Side-chain changes in a minibinder against a phage head-to-tail stopper

The target was the head-to-tail stopper of an unclassified Caudoviricetes virus.

Target sequence: MASSRVVIHLNGVDKKLIRMASKIDDMRTPLKRSETYMKGAIARRFNSGGGSRPWKPLSPATIKRHPHRAGGKPLLDTGRLKNSVSSGDIGKITGKRLYISLGSAVKYAAAHNFGYKQIPKREFLYFDETDEKMIKRIFEDWVREVTS

Starting binder: DKEEEIEKALEQAFEAFKKVVSNMRIREAEPDDSDDDHVDPHLELSVDKDGDDLEKKLKKAIKKALELIAELKEEE

Predicted structure:
Amino acid sequence: MASSRVVIHLNGVDKKLIRMASKIDDMRTPLKRSETYMKGAIARRFNSGGGSRPWKPLSPATIKRHPHRAGGKPLLDTGRLKNSVSSGDIGKITGKRLYISLGSAVKYAAAHNFGYKQIPKREFLYFDETDEKMIKRIFEDWVREVTS
Amino acid sequence: DKEEEIEKALEQAFEAFKKVVSNMRIREAEPDDSDDDHVDPHLELSVDKDGDDLEKKLKKAIKKALELIAELKEEE
């Protein structure tokens, strides 16, 4: 065969394959990085009064009934609700999906986040467009790290 | 022939990692429509390997490729 031959560059291919095999279980890394980003984003919503989904101010009727709340930001008092946001366990759904959750189990968290009766909806546990872009970037950076 | 299978395994590994991005999902908890108000508010971030055992297929392809590389090294 006087023709050219395809030369496979085996230098480093086995090391790259071994790294990829070890990193498939390391998909928790981009999840944890995304969690860290989201905790910051949620905290900023409390400080700004809702972030990209601004919270309704306290009603004049509420202030009239409870004058000590005049001028205060909704949901930001001692910081208890803000500090209640915590991670659940990283787990598998059906054994093939890795997930992490961020949530609050304090009783009044649901009433504010979803709205309930006379309590207006004041979301703090949501994804906006910026959050989605940042999480996608975190995953893309991780893929680049693993495959380089 | 062995070289072709090694290249195929590399392609499969790259495609599996690229699918991680496409299988990433974000979800917000929604309140129940019933009179039950016990749904805790939360966010979920997940990597969806659902659909075809990406992890298992990746590890199998890598294992085969590593065996073939070892055979080529023994041949010099």

All structures and effects described here were computed, and none came from a binding measurement.

The first mutant was A13V+P41K. Binder A13, in the first helix, grazed target M20, while P41, in a loop, made a backbone hydrogen bond to target S104 and nestled against A109, A110, N113, F114 and L125. The pair was predicted to be severely damaging. No reliable pose emerged. A long, charged lysine probably suited proline's largely nonpolar niche poorly, though the valine may have contributed.

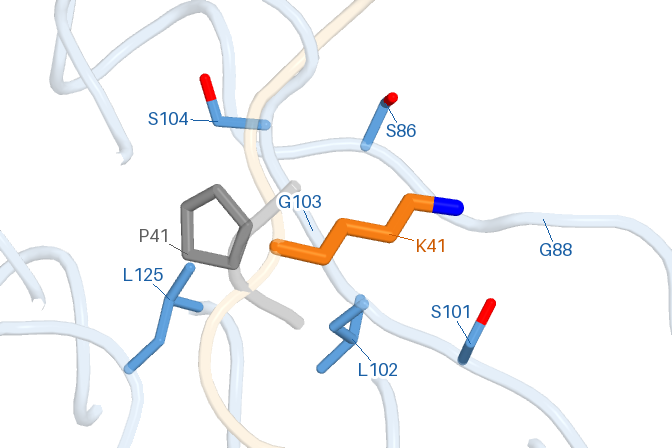
P41K, laid onto the earlier pose near target L102, S104 and L125, with the old side chain gray, the new one orange and target residues blue. Here and below, any dashes link polar atoms that lie close in one sampled model; the discussion ignores those that don't recur across predictions.

Next came D40H+L43Y. The binder's loop residue D40 touched target A105. Its L43, on the second strand, paired backbones with target L102 and lay against L125, Y126 and F127. Predicted affinity decreased sharply, and the binder could not be placed with confidence. Tyrosine may have been too large or polar for the leucine's site.

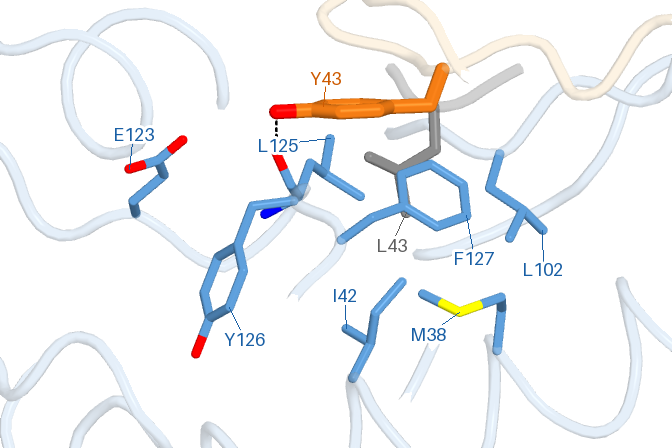
L43Y beside target L102, L125, Y126 and F127.

K73I replaced a lysine in the binder's second helix that formed a salt bridge with target D14. It was predicted to be tolerated, without earning a place in the parent sequence. Isoleucine found no lasting partner, so the bridge appeared dispensable.

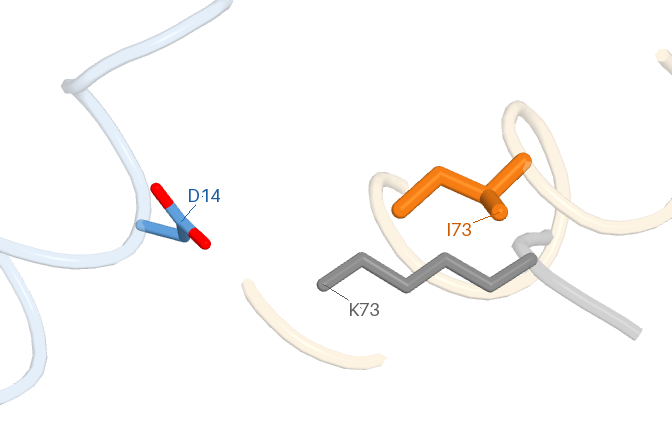
K73I beside target D14.

In F14Y+A29G, binder F14 of the first helix had rested on target K16, M20 and T147, and loop residue A29 had brushed target F114. The modelled interaction stayed about as strong, and neither substitution was kept. Tyrosine retained M20 and T147 and hydrogen-bonded to K16, suggesting room for a polar group, while glycine still only brushed F114.

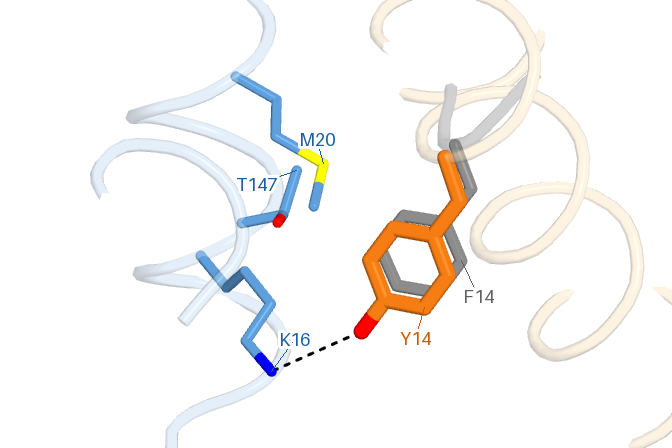
F14Y with target K16, M20 and T147.

R27V+E55D altered binder R27, a first-strand residue that skimmed target F127, and E55, in the second helix near the like-charged target D25. Predicted affinity hardly moved, and the parent sequence stood. Valine was just as peripheral, and aspartate preserved the likely repulsion.

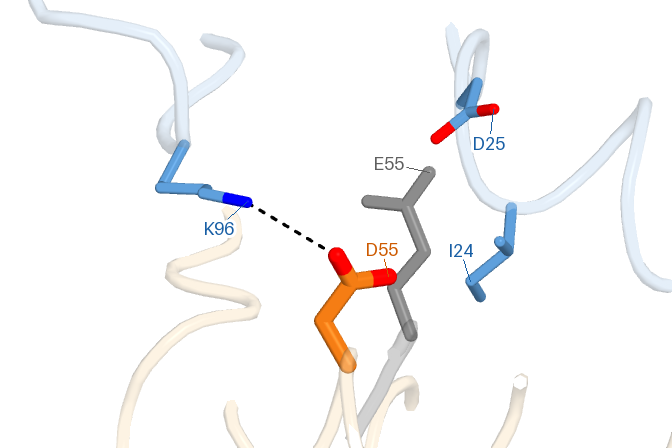
E55D near target I24, D25 and K96, with the old binder laid onto the new pose.

I26V+A29K shortened a first-strand binder residue that lay on target F127 and E132, and lengthened the one near target F114. This mutant was expected to be a far weaker binder. With no dependable pose, lost nonpolar contact at 26 and a poorly accommodated lysine at 29 were both plausible causes.

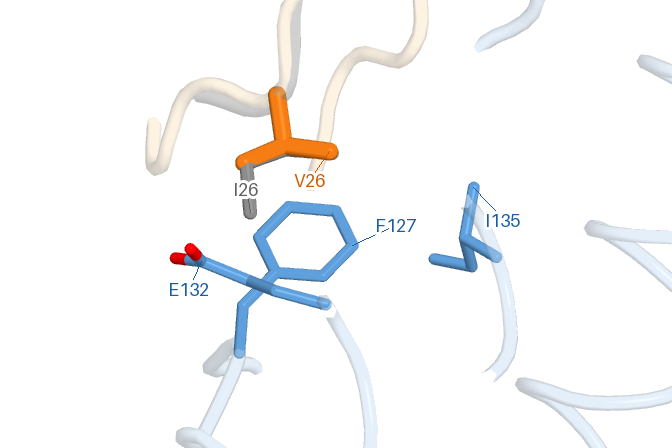
I26V near target F127, E132 and I135.

R25A+L66F changed binder R25, on the first strand near the similarly positive target R97, and L66, which met target D14, L17 and I18 from the second helix. The pair was predicted to be tolerated but offered no gain and was dropped. Alanine removed the charge conflict, while phenylalanine kept L17 and I18 but lost D14. The effects may have been small or may have cancelled.

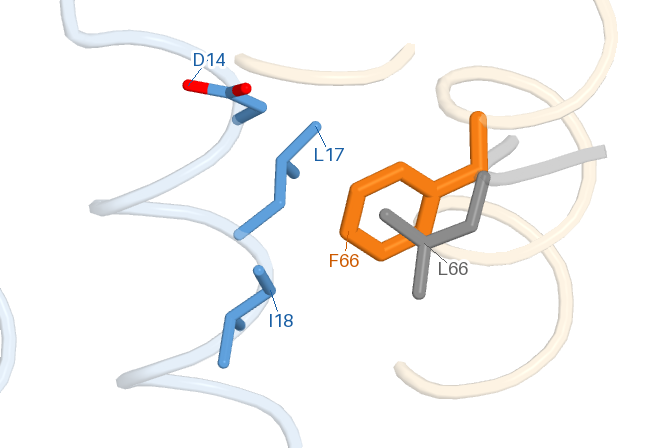
L66F with target D14, L17 and I18.

M24L+I26F acted on the binder's first strand, where M24 touched target I135, K136 and F139, and I26 touched target F127 and E132. The modelled interaction got stronger, and this became the parent sequence. Leucine gave up I135, while phenylalanine added both I135 and K136 to its existing neighbours. Binder E44 also gained a salt bridge to target R97. The ring plausibly filled this patch better, although neither substitution was tested alone.

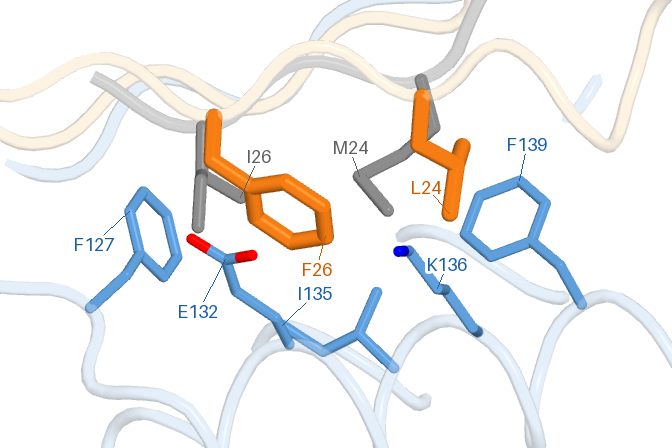
I26F and M24L against target F127, E132, I135, K136 and F139.

L43K+L45F turned to the binder's second strand. In this parent's model, L43 lay against target L125, Y126 and F127, L45 met target L31, L98 and I135, and both hydrogen-bonded to the target's backbone. Predicted affinity decreased steeply, leaving no trustworthy pose. Burying a charge, crowding in a ring, or both could have disrupted the strand pairing.

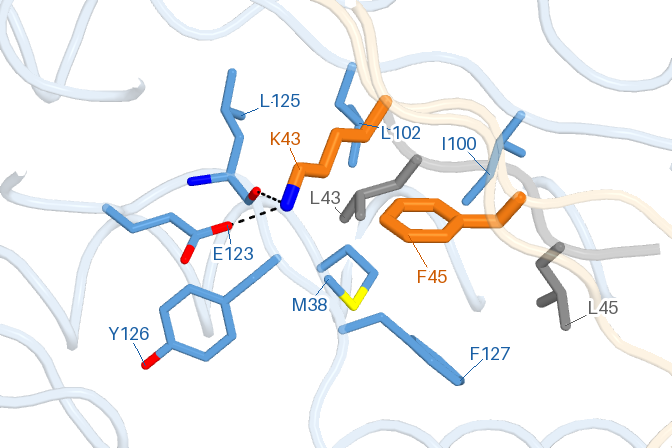
L45F and L43K near target M38, I100, L125 and F127.

For F14K+D48E, binder F14 was by then touching only target T147, and D48, at the end of the second strand, had no consistent partner. This mutant was expected to be a stronger binder, and both substitutions were carried forward. Lysine kept T147 but sat near the positive target K16, and glutamate just reached target K96. Binder L10 also gained target K16 and lost V13, while binder L45 gained target I100. These contacts did not clearly explain the improvement.

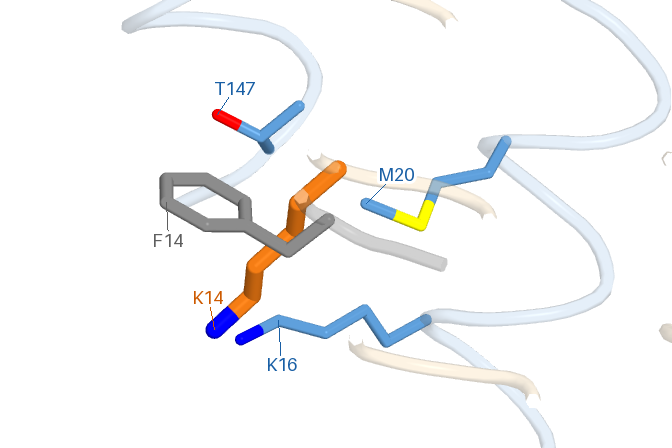
F14K with target K16, M20 and T147.

K14Y+F17S replaced that binder lysine, near target K16 and T147, together with its helix neighbour F17, which was surrounded by target M20, K23, I24, W142, V143, V146 and T147. The modelled interaction got much weaker. Tyrosine made no stable contact, and serine only grazed V143. Since Y14 had appeared harmless earlier, emptying F17's hydrophobic pocket was the likelier cause.

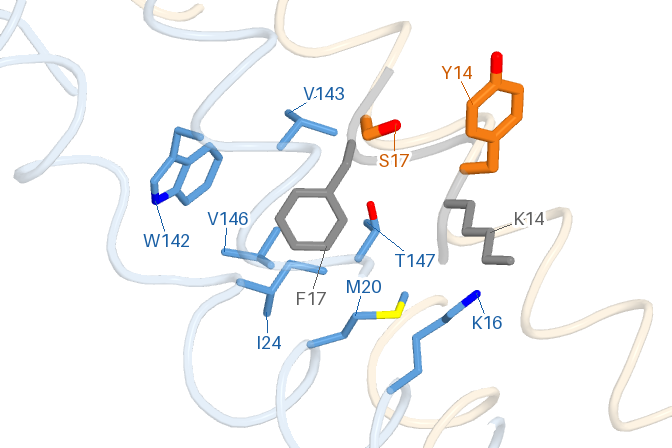
F17S and K14Y near target K16, M20, W142, V143, V146 and T147.

L24M+L43R restored methionine where binder L24 touched target K136 and F139, and replaced the binder leucine lying on target L125, Y126 and F127. It was predicted to be highly damaging, and no convincing pose was found. Methionine had served in the starting design, so suspicion fell on arginine's charge in a nonpolar site.

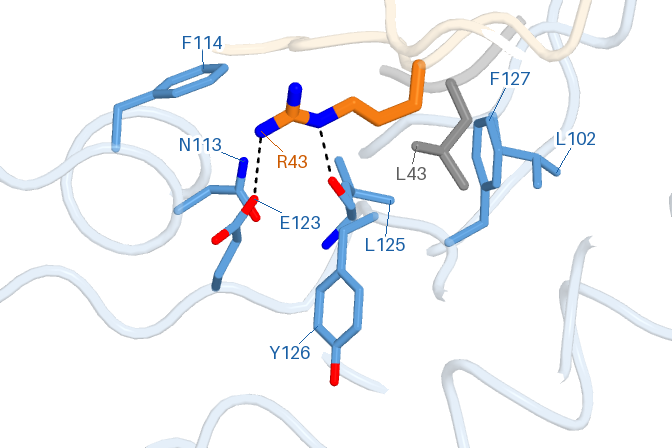
L43R near target L102, L125, Y126 and F127.

A65G removed a methyl group from the binder's second helix, at a position only glancing off target L17. Predicted affinity increased, and the mutant became the parent sequence. Glycine remained marginal, but in the first helix binder L10, K14 and K18 gained target V13, M20 and V143, respectively. Glycine usually destabilizes helices, yet here the smaller residue may have let them settle differently against the target.

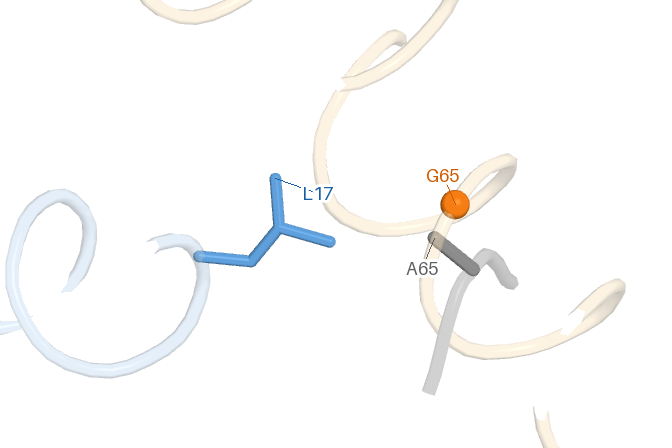
A65G beside target L17.

K18M+E76Q changed binder K18, which leaned on target V143, and the terminal E76, which had no regular contact. The mutant was expected to be a weaker binder and was set aside. Methionine still touched V143 and glutamine stayed free. Binder E7 lost a hydrogen bond to target H9, but the cause of the decline remained unclear.

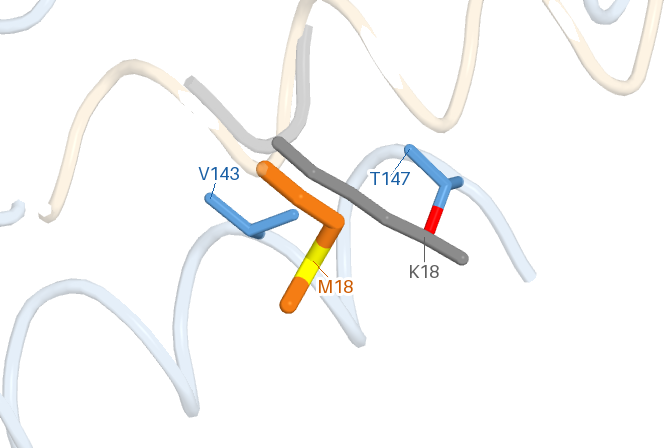
K18M near target V143 and T147.

S46D put a charge on the binder's second strand, where serine rested against target Y99. The modelled interaction got weaker. Aspartate kept Y99 and added a salt bridge to target R97, so the contacts alone did not account for this. Its poor fit to strand geometry, or the acidic binder neighbours E44 and E48, may have outweighed the bridge.

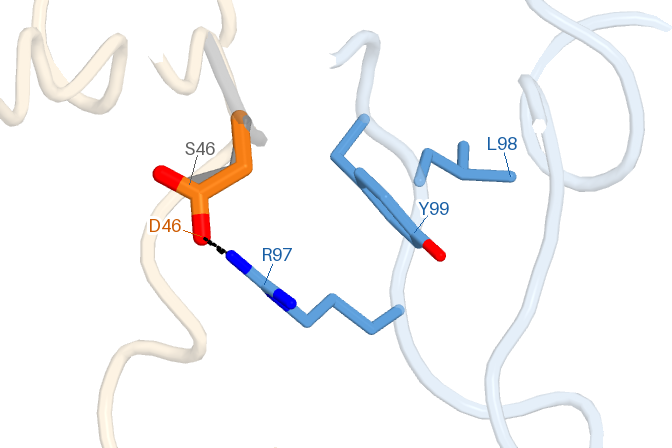
S46D with target R97, L98 and Y99.

D40E+E55I lengthened the binder acid touching target A105 and removed the one near target D25. Predicted affinity decreased greatly. Glutamate kept A105 and isoleucine reached target I24 and M27, but binder K49 lost its salt bridge to target D25, and binder V47 lost target M27. Isoleucine may have displaced existing contacts, though the substitution at 40 could equally have been responsible.

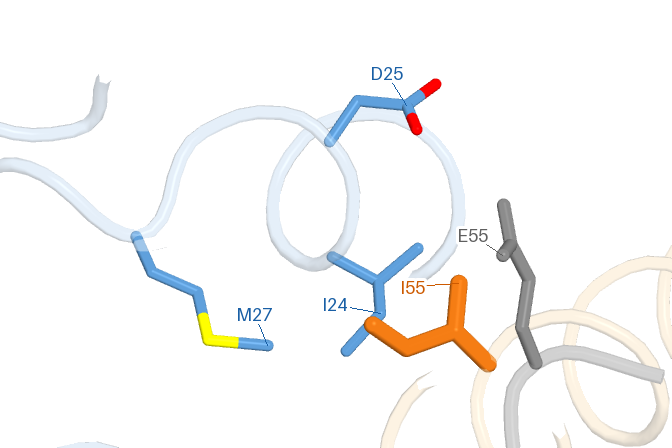
E55I near target I24, D25 and M27.

L43Q+L45F revisited binder L43, against target L125, Y126 and F127, and L45, against target L31, I100 and I135. The combination was predicted to be very damaging. Both backbone hydrogen bonds survived, but glutamine lost Y126 and F127, while phenylalanine traded L31 for M38 and F127. Strand pairing apparently could not compensate for altered side-chain fit.

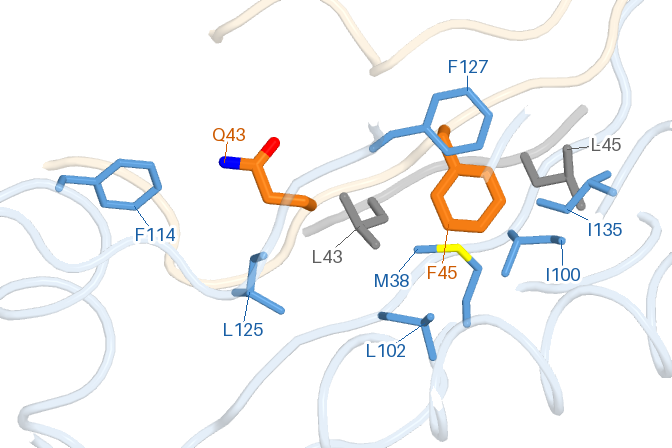
L45F and L43Q with target M38, I100, L125, F127 and I135.

The best design carried F14K+M24L+I26F+D48E+A65G. It had a confidently modelled interface and was expected to be a far stronger binder than the starting design.

Final binder: DKEEEIEKALEQAKEAFKKVVSNLRFREAEPDDSDDDHVDPHLELSVEKDGDDLEKKLKKAIKKGLELIAELKEEE

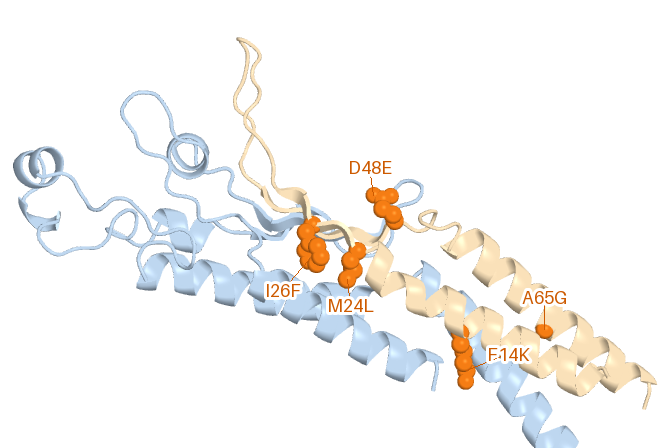
The final complex, with the target pale blue, the binder pale orange and side chains that differ from the start as orange spheres.

Overall, the predictions favored a binder strand paired with target L98, I100 and L102, carrying leucines at 43 and 45 and preceded by P41. They favored a large hydrophobic residue at binder 17, facing target M20, W142 and V143, and L24 with F26 along target F127, I135, K136 and F139. Glycine was preferred at binder 65, and K14 with E48 helped as a pair, while the salt bridge from binder K73 was optional.

The predictions argued against polar or charged replacements for binder L43, serine at 17 and aspartate at 46. They also urged caution over lysine at 41, phenylalanine at 45 and changes at 40. Apart from S46D, these warnings came from paired substitutions and remained inferences. Well-fitted nonpolar side chains seemed to matter more to this target than extra salt bridges.